# Fitting a helical minibinder to a DUF424 family protein

The site on this DUF424 family protein from Thermofilum mixes aromatic and aliphatic side chains with acidic ones. A binder has to cover the greasy surface while accommodating carboxylates that are costly to strip of water.

Target sequence: MPASNFLVTEGEVSLILRVHREQGYTIVAICDKELLGRTIVQGDLQLHISEEFFAGDEVDAHDVREIAERISTADSVVAFGEKACKALQRIYPSVSEAVVTVGGVPHVQVFRTLIE

Starting binder, 94 residues: MSFRVIIKFLAMLAEMLQEFLRNEGNNEELEKLVKQLKKRVREVRKKGRFTKEDAKEMKKIVRAMKKEAQKIGNPIAREFLEFIVSSFLLLLSQ

This is the structural model for those sequences.
């Protein structure tokens, strides 16, 4: 069936969000739920959306307030997927300038100075 | 993506990576490579243009950074650095 179907599956609205604290540096990892565990390939780049890095809380992609609260202390955010990147853009519109595509998957690396 | 946006983003990535490595410690070669990348970004910013040769030179530095990042023992730090390095390579390929 075409991807333009208006029906929304359970996985299409869910993000996975994980907070890492590394020696005083806070990293938030976010991905579309269906991407967890996948390897994304473009040219000689292989990016594994690992459970070790991304597995965490399930969050509704439209819950802008919850996502904003979770990333408010982040020094950096790593995001994979259309839903994850769009959620960040709704919170920080300047993120749109930093989104790249890897193997058809939107990706962004956000730093504190960009989100302030 | 315009030249100014690409260079601004590369400069921001390099600054944040340098700060992260300072806190992580213990990888002198990777820190040297980040400083080399920062220097190159500054030079491009000053001259006001970004050429294919500039991108090629920066890619060499970033690929060396990727190799050194794989030596990081802490898996969370290693994966974070891998994502940062990949972002650099993607931006430099535009």
């Amino acid at each position: 069936m075409p991807a333009s179907n208006f029906l929304v599956t359970e996985g299409e609205v869910s993000l996975i969000l994980r907070v890492h604290r590394e020696q005083g540096y806070t990293i938030v990892a976010i991905c579309d739920k269906e991407l967890l565990g996948r390897t994304i390939v473009q040219g000689d780049l292989q990016l594994h959306i690992s459970e070790e890095f991304f597995a965490g809380d399930e969050v509704d992609a439209h819950d802008v307030r919850e996502i904003a609260e979770r990333i408010s202390t982040a020094d950096s955010v790593v995001a994979f997927g259309e839903k994850a990147c769009k959620a960040l853009q709704r919170i920080y519109p300047s993120v749109s300038e930093a989104v790249v595509t890897v193997g058809g998957v939107p990706h962004v690396q956000v730093f504190r100075t960009l989100i302030e | 993506m315009s030249f100014r946006v690409i260079i601004k983003f590369l400069a921001m990535l390099a600054e944040m990576l340098q700060e992260f490595l300072r806190n992580e410690g213990n990888n002198e070669e990777l820190e040297k490579l980040v400083k080399q990348l920062k220097k190159r970004v500054r030079e491009v910013r000053k001259k006001g243009r970004f050429t294919k040769e500039d991108a090629k030179e920066m890619k060499k530095i970033v690929r060396a950074m990727k190799k050194e990042a794989q030596k990081i023992g802490n898996p969370i730090a290693r994966e974070f650095l891998e994502f940062i390095v990949s972002s650099f390579l993607l931006l430099l390929s535009q």

The binder engages the site mainly through helices 1 and 4. Each variant mutates the incumbent, the best design so far, and is compared with it. All structures and binding effects are computed rather than measured, so they may be mistaken.

## E19Y

E19Y, in helix 1, is expected to hurt. Glu19 has no steady partner, whereas tyrosine hydrogen-bonds to the backbone of target Gln23 and packs against target Tyr25. However, binder Phe9, Met12 and Leu13 lose or exchange partners, suggesting that the new ring disturbs the helix's seating.

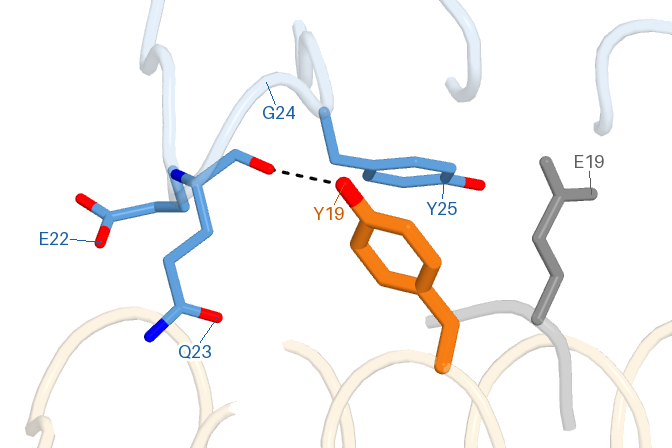
E19Y beside target Glu22, Gln23, Gly24 and Tyr25, with the old side chain gray, the new one orange and target residues blue. The close-ups each come from a single predicted structure, whose polar contacts are dashed; the text counts only contacts that most of the models share.

## N23R

No real change is expected from N23R. Asn23, in helix 1, only grazes target Gln23 and Tyr25. Arginine lies against Tyr25 and hydrogen-bonds to the backbone of target Gly24, but these contacts bring no clear gain, and the starting design stays.

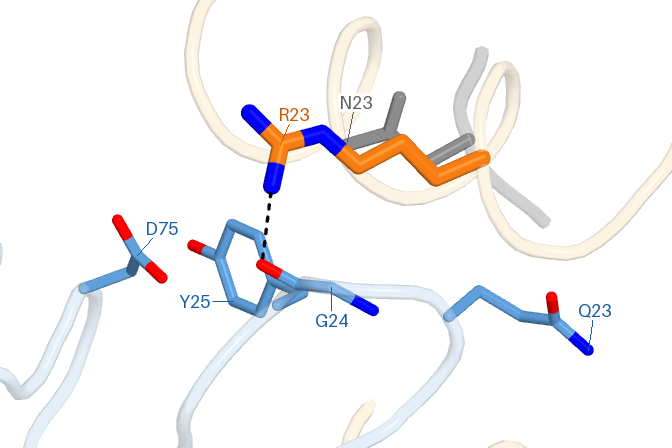
N23R with target Gln23, Gly24, Tyr25 and Asp75.

## F80L

F80L is expected to hurt badly. From helix 4, binder Phe80 nestles among target Tyr25, Ile27, Phe53, Ser76 and Val78. With leucine, the complex cannot be modelled reliably, which suggests that hydrophobicity alone cannot replace the broad ring.

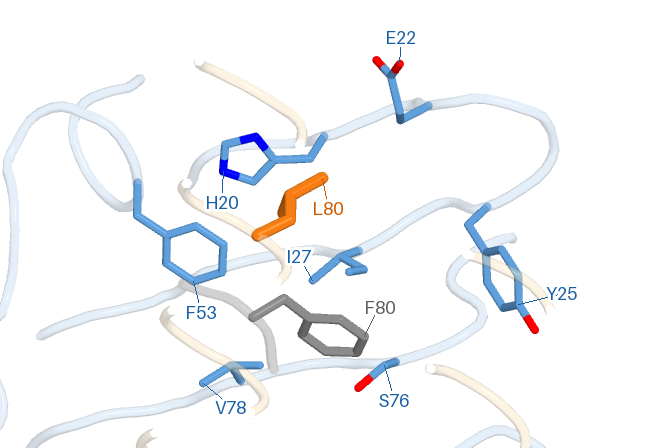
F80L amid target His20, Glu22, Tyr25, Ile27, Phe53, Ser76 and Val78.

## E79K

A large loss is expected from E79K. Glu79, in helix 4, hydrogen-bonds to target Ser50 and rests on target Phe53, but sits near the like charge of target Glu52. Lysine would seem complementary, yet no dependable binding arrangement emerges. Its inability to accept a hydrogen bond may matter.

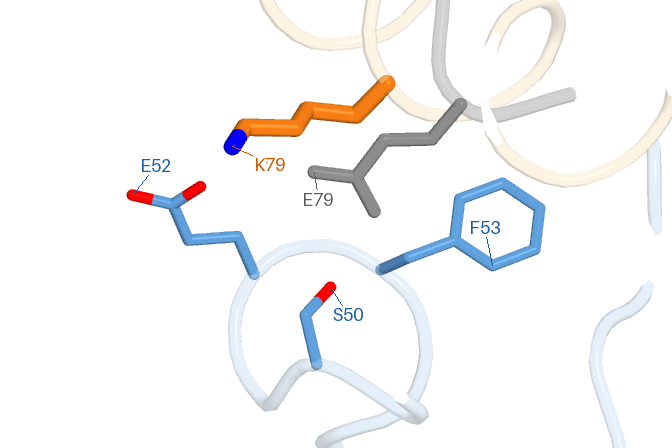
E79K near target Ser50, Glu52 and Phe53.

## L89I

L89I should make little difference. In helix 4, isoleucine turns a glancing touch on target Leu45 into packing, and binder Met12 gains contact with target Phe111. The two isomers seem to serve equally well, so the incumbent remains.

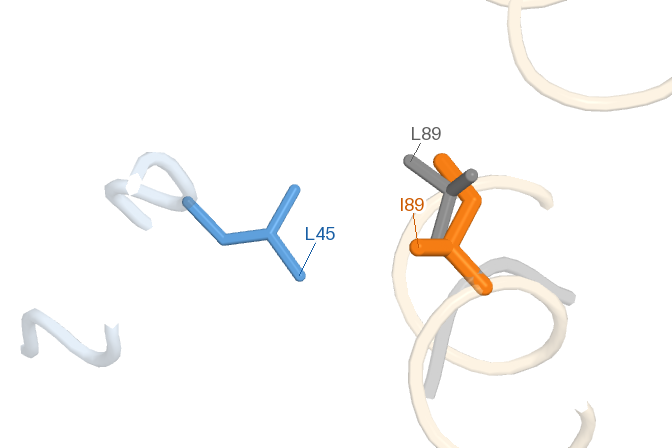
L89I next to target Leu45.

## E79R

E79R is expected to hurt severely. Like lysine, arginine leaves the binder's placement uncertain, so no new contacts can be trusted. Both are long cations that donate hydrogen bonds without accepting them, perhaps a poor match for the space by target Ser50 and Phe53.

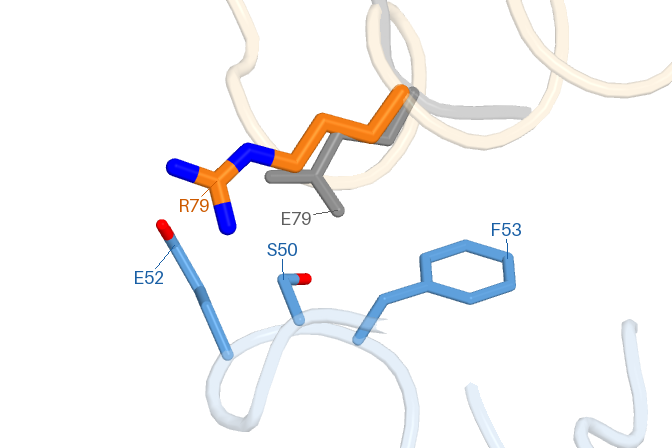
E79R, with the variant overlaid on the earlier design's pose, beside target Ser50, Glu52 and Phe53.

## F80T

F80T is expected to hurt. Of the phenylalanine's target partners, small, polar threonine keeps only Ile27, and binder Leu13 loses target Gln109. Lost packing is the likely cause, although the contacts do not explain why threonine does less damage than leucine.

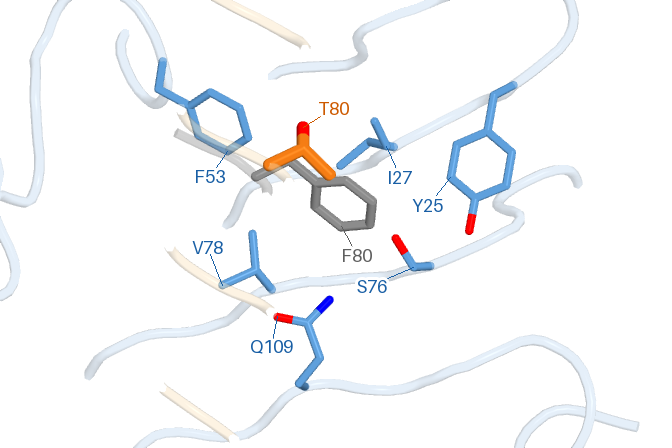
F80T with target Tyr25, Ile27, Phe53, Ser76, Val78 and Gln109.

## F20D

The prediction for F20D is that it hurts. Phe20, in helix 1, packs against target Tyr25, while aspartate merely brushes target Gln23. Contacts also rearrange toward the start of the helix, so the aromatic pairing probably helps hold it in place.

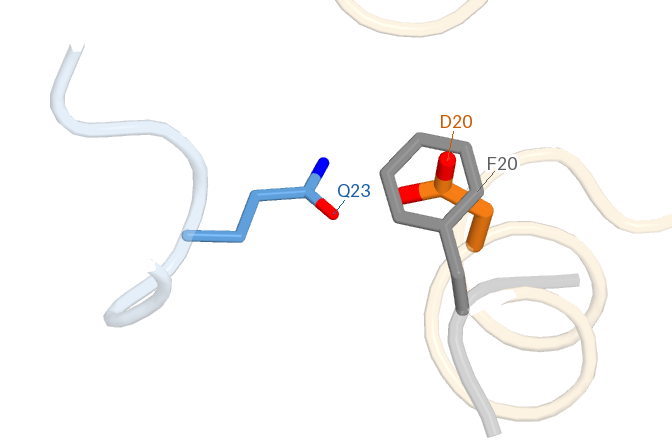
F20D near target Gln23, with the old binder overlaid on the new pose.

## M1H

M1H is expected to be neutral. The terminal methionine skims target Glu97 and Val99, and histidine adds a hydrogen bond to the Glu97 backbone. A bond from a potentially mobile chain end may be worth little, and the mutation is not kept.

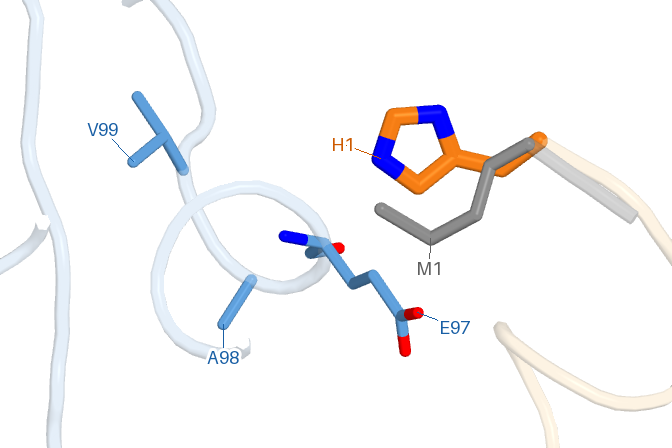
M1H beside target Glu97, Ala98 and Val99.

## E24K

With E24K, predicted binding stays about level. Glu24, in helix 1, lies near the like charge of target Glu22. Lysine removes that conflict but only grazes Glu22 and Gln23, forming no salt bridge. Binder Met12 picks up target Phe111, yet the incumbent stands.

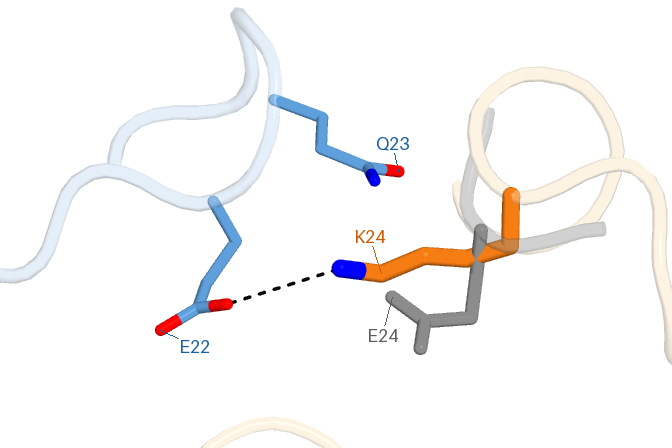
E24K facing target Glu22 and Gln23.

## E24A

E24A is expected to help, and it becomes the incumbent. Alanine also removes the repulsion and makes only slight contact with target Glu22 and Gln23. Binder Met12 gains target Phe111, and the backbone of binder Phe83 hydrogen-bonds to target Gln109. Since lysine brings no gain, alanine's small size or helix preference probably matters alongside the loss of negative charge.

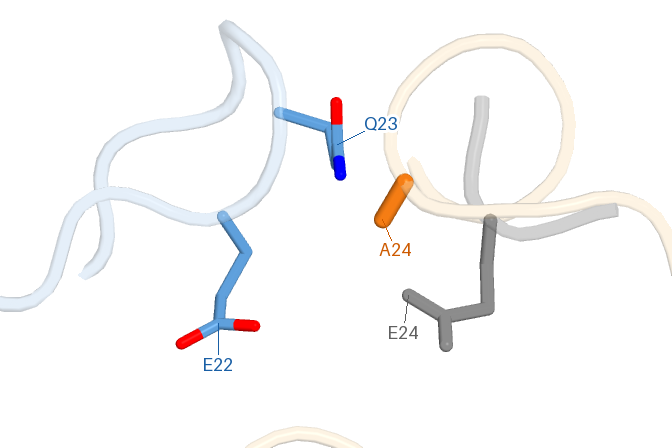
E24A facing target Glu22 and Gln23.

## N74S

N74S is expected to neither help nor hurt. In the loop before helix 4, serine preserves asparagine's hydrogen bond to target Glu22. Binder Pro75 loses target Glu52 and binder Ser87 loses its bond to target His107, apparently at little cost. Asparagine stays.

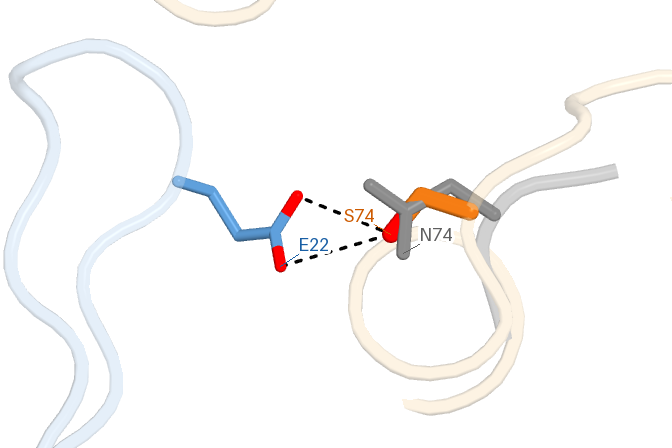
N74S next to target Glu22.

## E79Q

A gain is expected from E79Q, which joins E24A in the incumbent. Glutamine retains the hydrogen bond to target Ser50 and the packing on target Phe53, while replacing repulsion from target Glu52 with a hydrogen bond. Unlike lysine or arginine, it keeps glutamate's shape and can both donate and accept, which plausibly explains the difference.

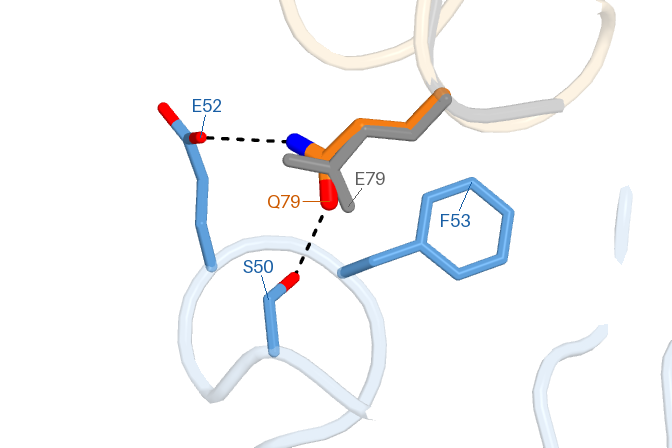
E79Q with target Ser50, Glu52 and Phe53.

## M12T

M12T is expected to hurt. Met12, in helix 1, packs on target Phe111, which the shorter threonine hardly reaches. Binder Lys8 loses a salt bridge to target Glu97, and binder Phe9 leaves target Glu97 and Ala98. New packing by binder Leu90 and Leu91 on target Val100 apparently does not compensate.

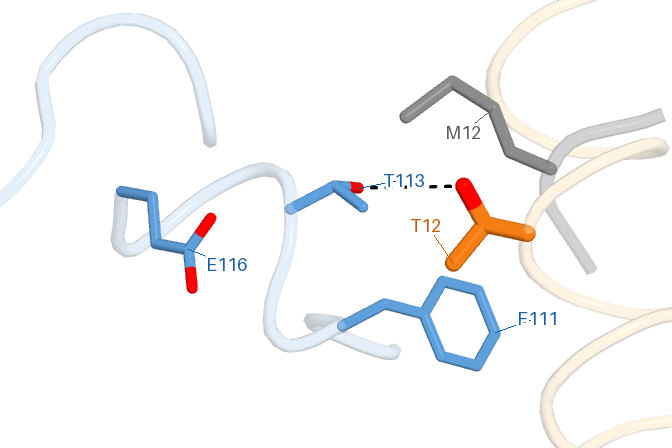
M12T near target Phe111, Thr113 and Glu116.

## I76Y

I76Y should hurt considerably. Early in helix 4, binder Ile76 fits among target His20, Glu22, Glu52 and Phe53. Tyrosine keeps only His20 and Glu52, and binder Ala24 loses its contact with Glu22. The ring is probably too bulky for this niche.

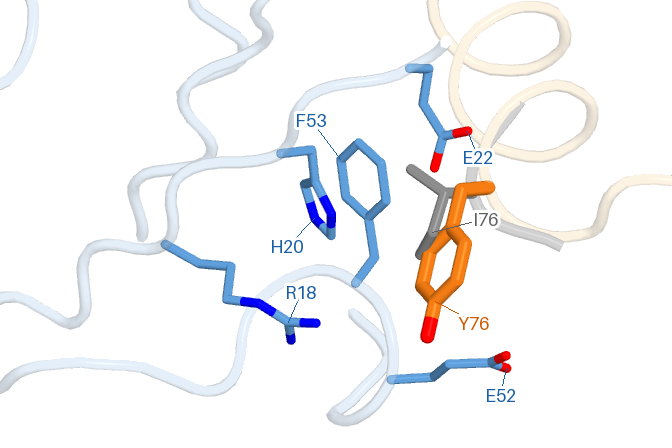
I76Y amid target Arg18, His20, Glu22, Glu52 and Phe53.

## N23R on the E24A+E79Q background

Here N23R is expected to help, and it is carried forward. Asn23 now packs on target Tyr25. Arginine keeps that contact, again bonds to the backbone of target Gly24, and this time forms a salt bridge with target Asp75. Binder Glu19 also escapes repulsion from Asp75 and packs on target Phe111.

These improved electrostatics may explain why a previously neutral mutation now pays off, although neither earlier mutation can be singled out as enabling it.

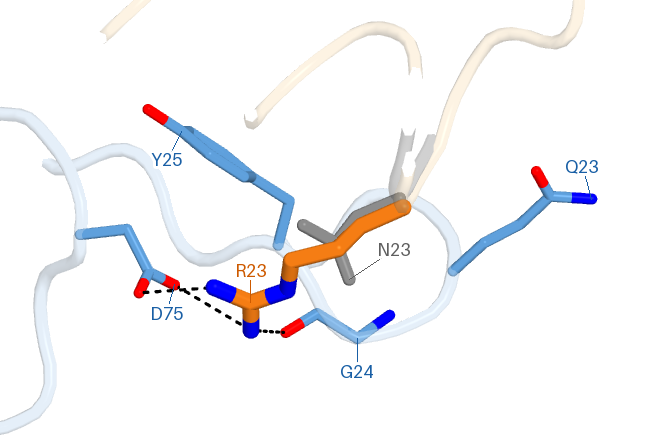
N23R with target Gln23, Gly24, Tyr25 and Asp75.

## F80L on the N23R+E24A+E79Q background

F80L is again expected to hurt badly. Leucine reaches target Ile27 and Phe53 but gives up target Tyr25, Ser76 and Val78. Next door, binder Gln79 loses its hydrogen bonds to target Ser50 and Glu52, suggesting that the ring also positions its polar neighbor.

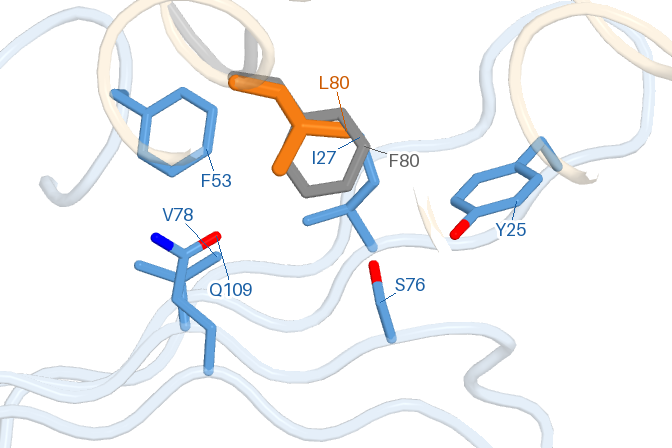
F80L among target Tyr25, Ile27, Phe53, Ser76, Val78 and Gln109.

## M16W

A steep decline is expected from M16W. Met16, in helix 1, packs on target Gln109 and Phe111, and tryptophan keeps only Phe111. Binder Leu13 and Ile84 gain contact with that ring, but binder Met12 loses it. Binder Lys8 and Glu19 also part from target Glu97 and Tyr25, respectively. The rigid indole seems to displace the helix.

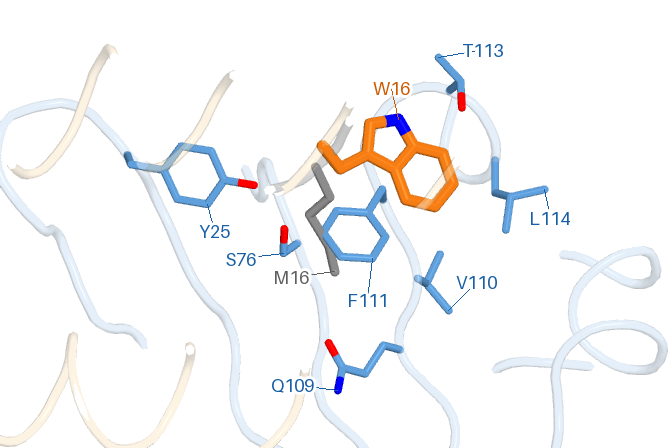
M16W with target Tyr25, Ser76, Gln109, Val110, Phe111, Thr113 and Leu114.

## The resulting design

The best design is N23R+E24A+E79Q. It is predicted to bind far better than the starting design, and its interface is modelled with confidence.

Final sequence: MSFRVIIKFLAMLAEMLQEFLRRAGNNEELEKLVKQLKKRVREVRKKGRFTKEDAKEMKKIVRAMKKEAQKIGNPIARQFLEFIVSSFLLLLSQ

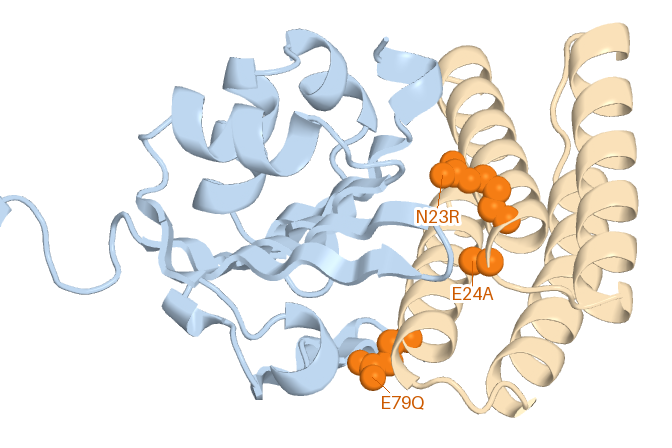
The final complex, with the target pale blue, the binder pale orange and side chains that differ from the start as orange spheres.

## What this target wants

The predictions favor a closely fitted hydrophobic center on binder helix 4, with phenylalanine at 80 against target Tyr25, Ile27, Phe53 and Val78, and compact isoleucine at 76. Binder Phe83 and Leu90 extend this surface, though neither was varied. On helix 1, they favor flexible methionines at 12 and 16 against target Phe111, and phenylalanine at 20 against target Tyr25.

Near the target's acidic residues, the preferred chemistry depends on position: small, neutral alanine at binder 24 by Glu22, glutamine at 79 between Ser50 and Glu52, and, with those in place, arginine at 23 reaching Asp75. Binder positions 1, 74 and 89 tolerate the alternatives tried.

The models argue against shrinking binder positions 12, 20 or 80, placing large aromatics at 16, 19 or 76, and putting a cation at 79 simply because an acid is nearby.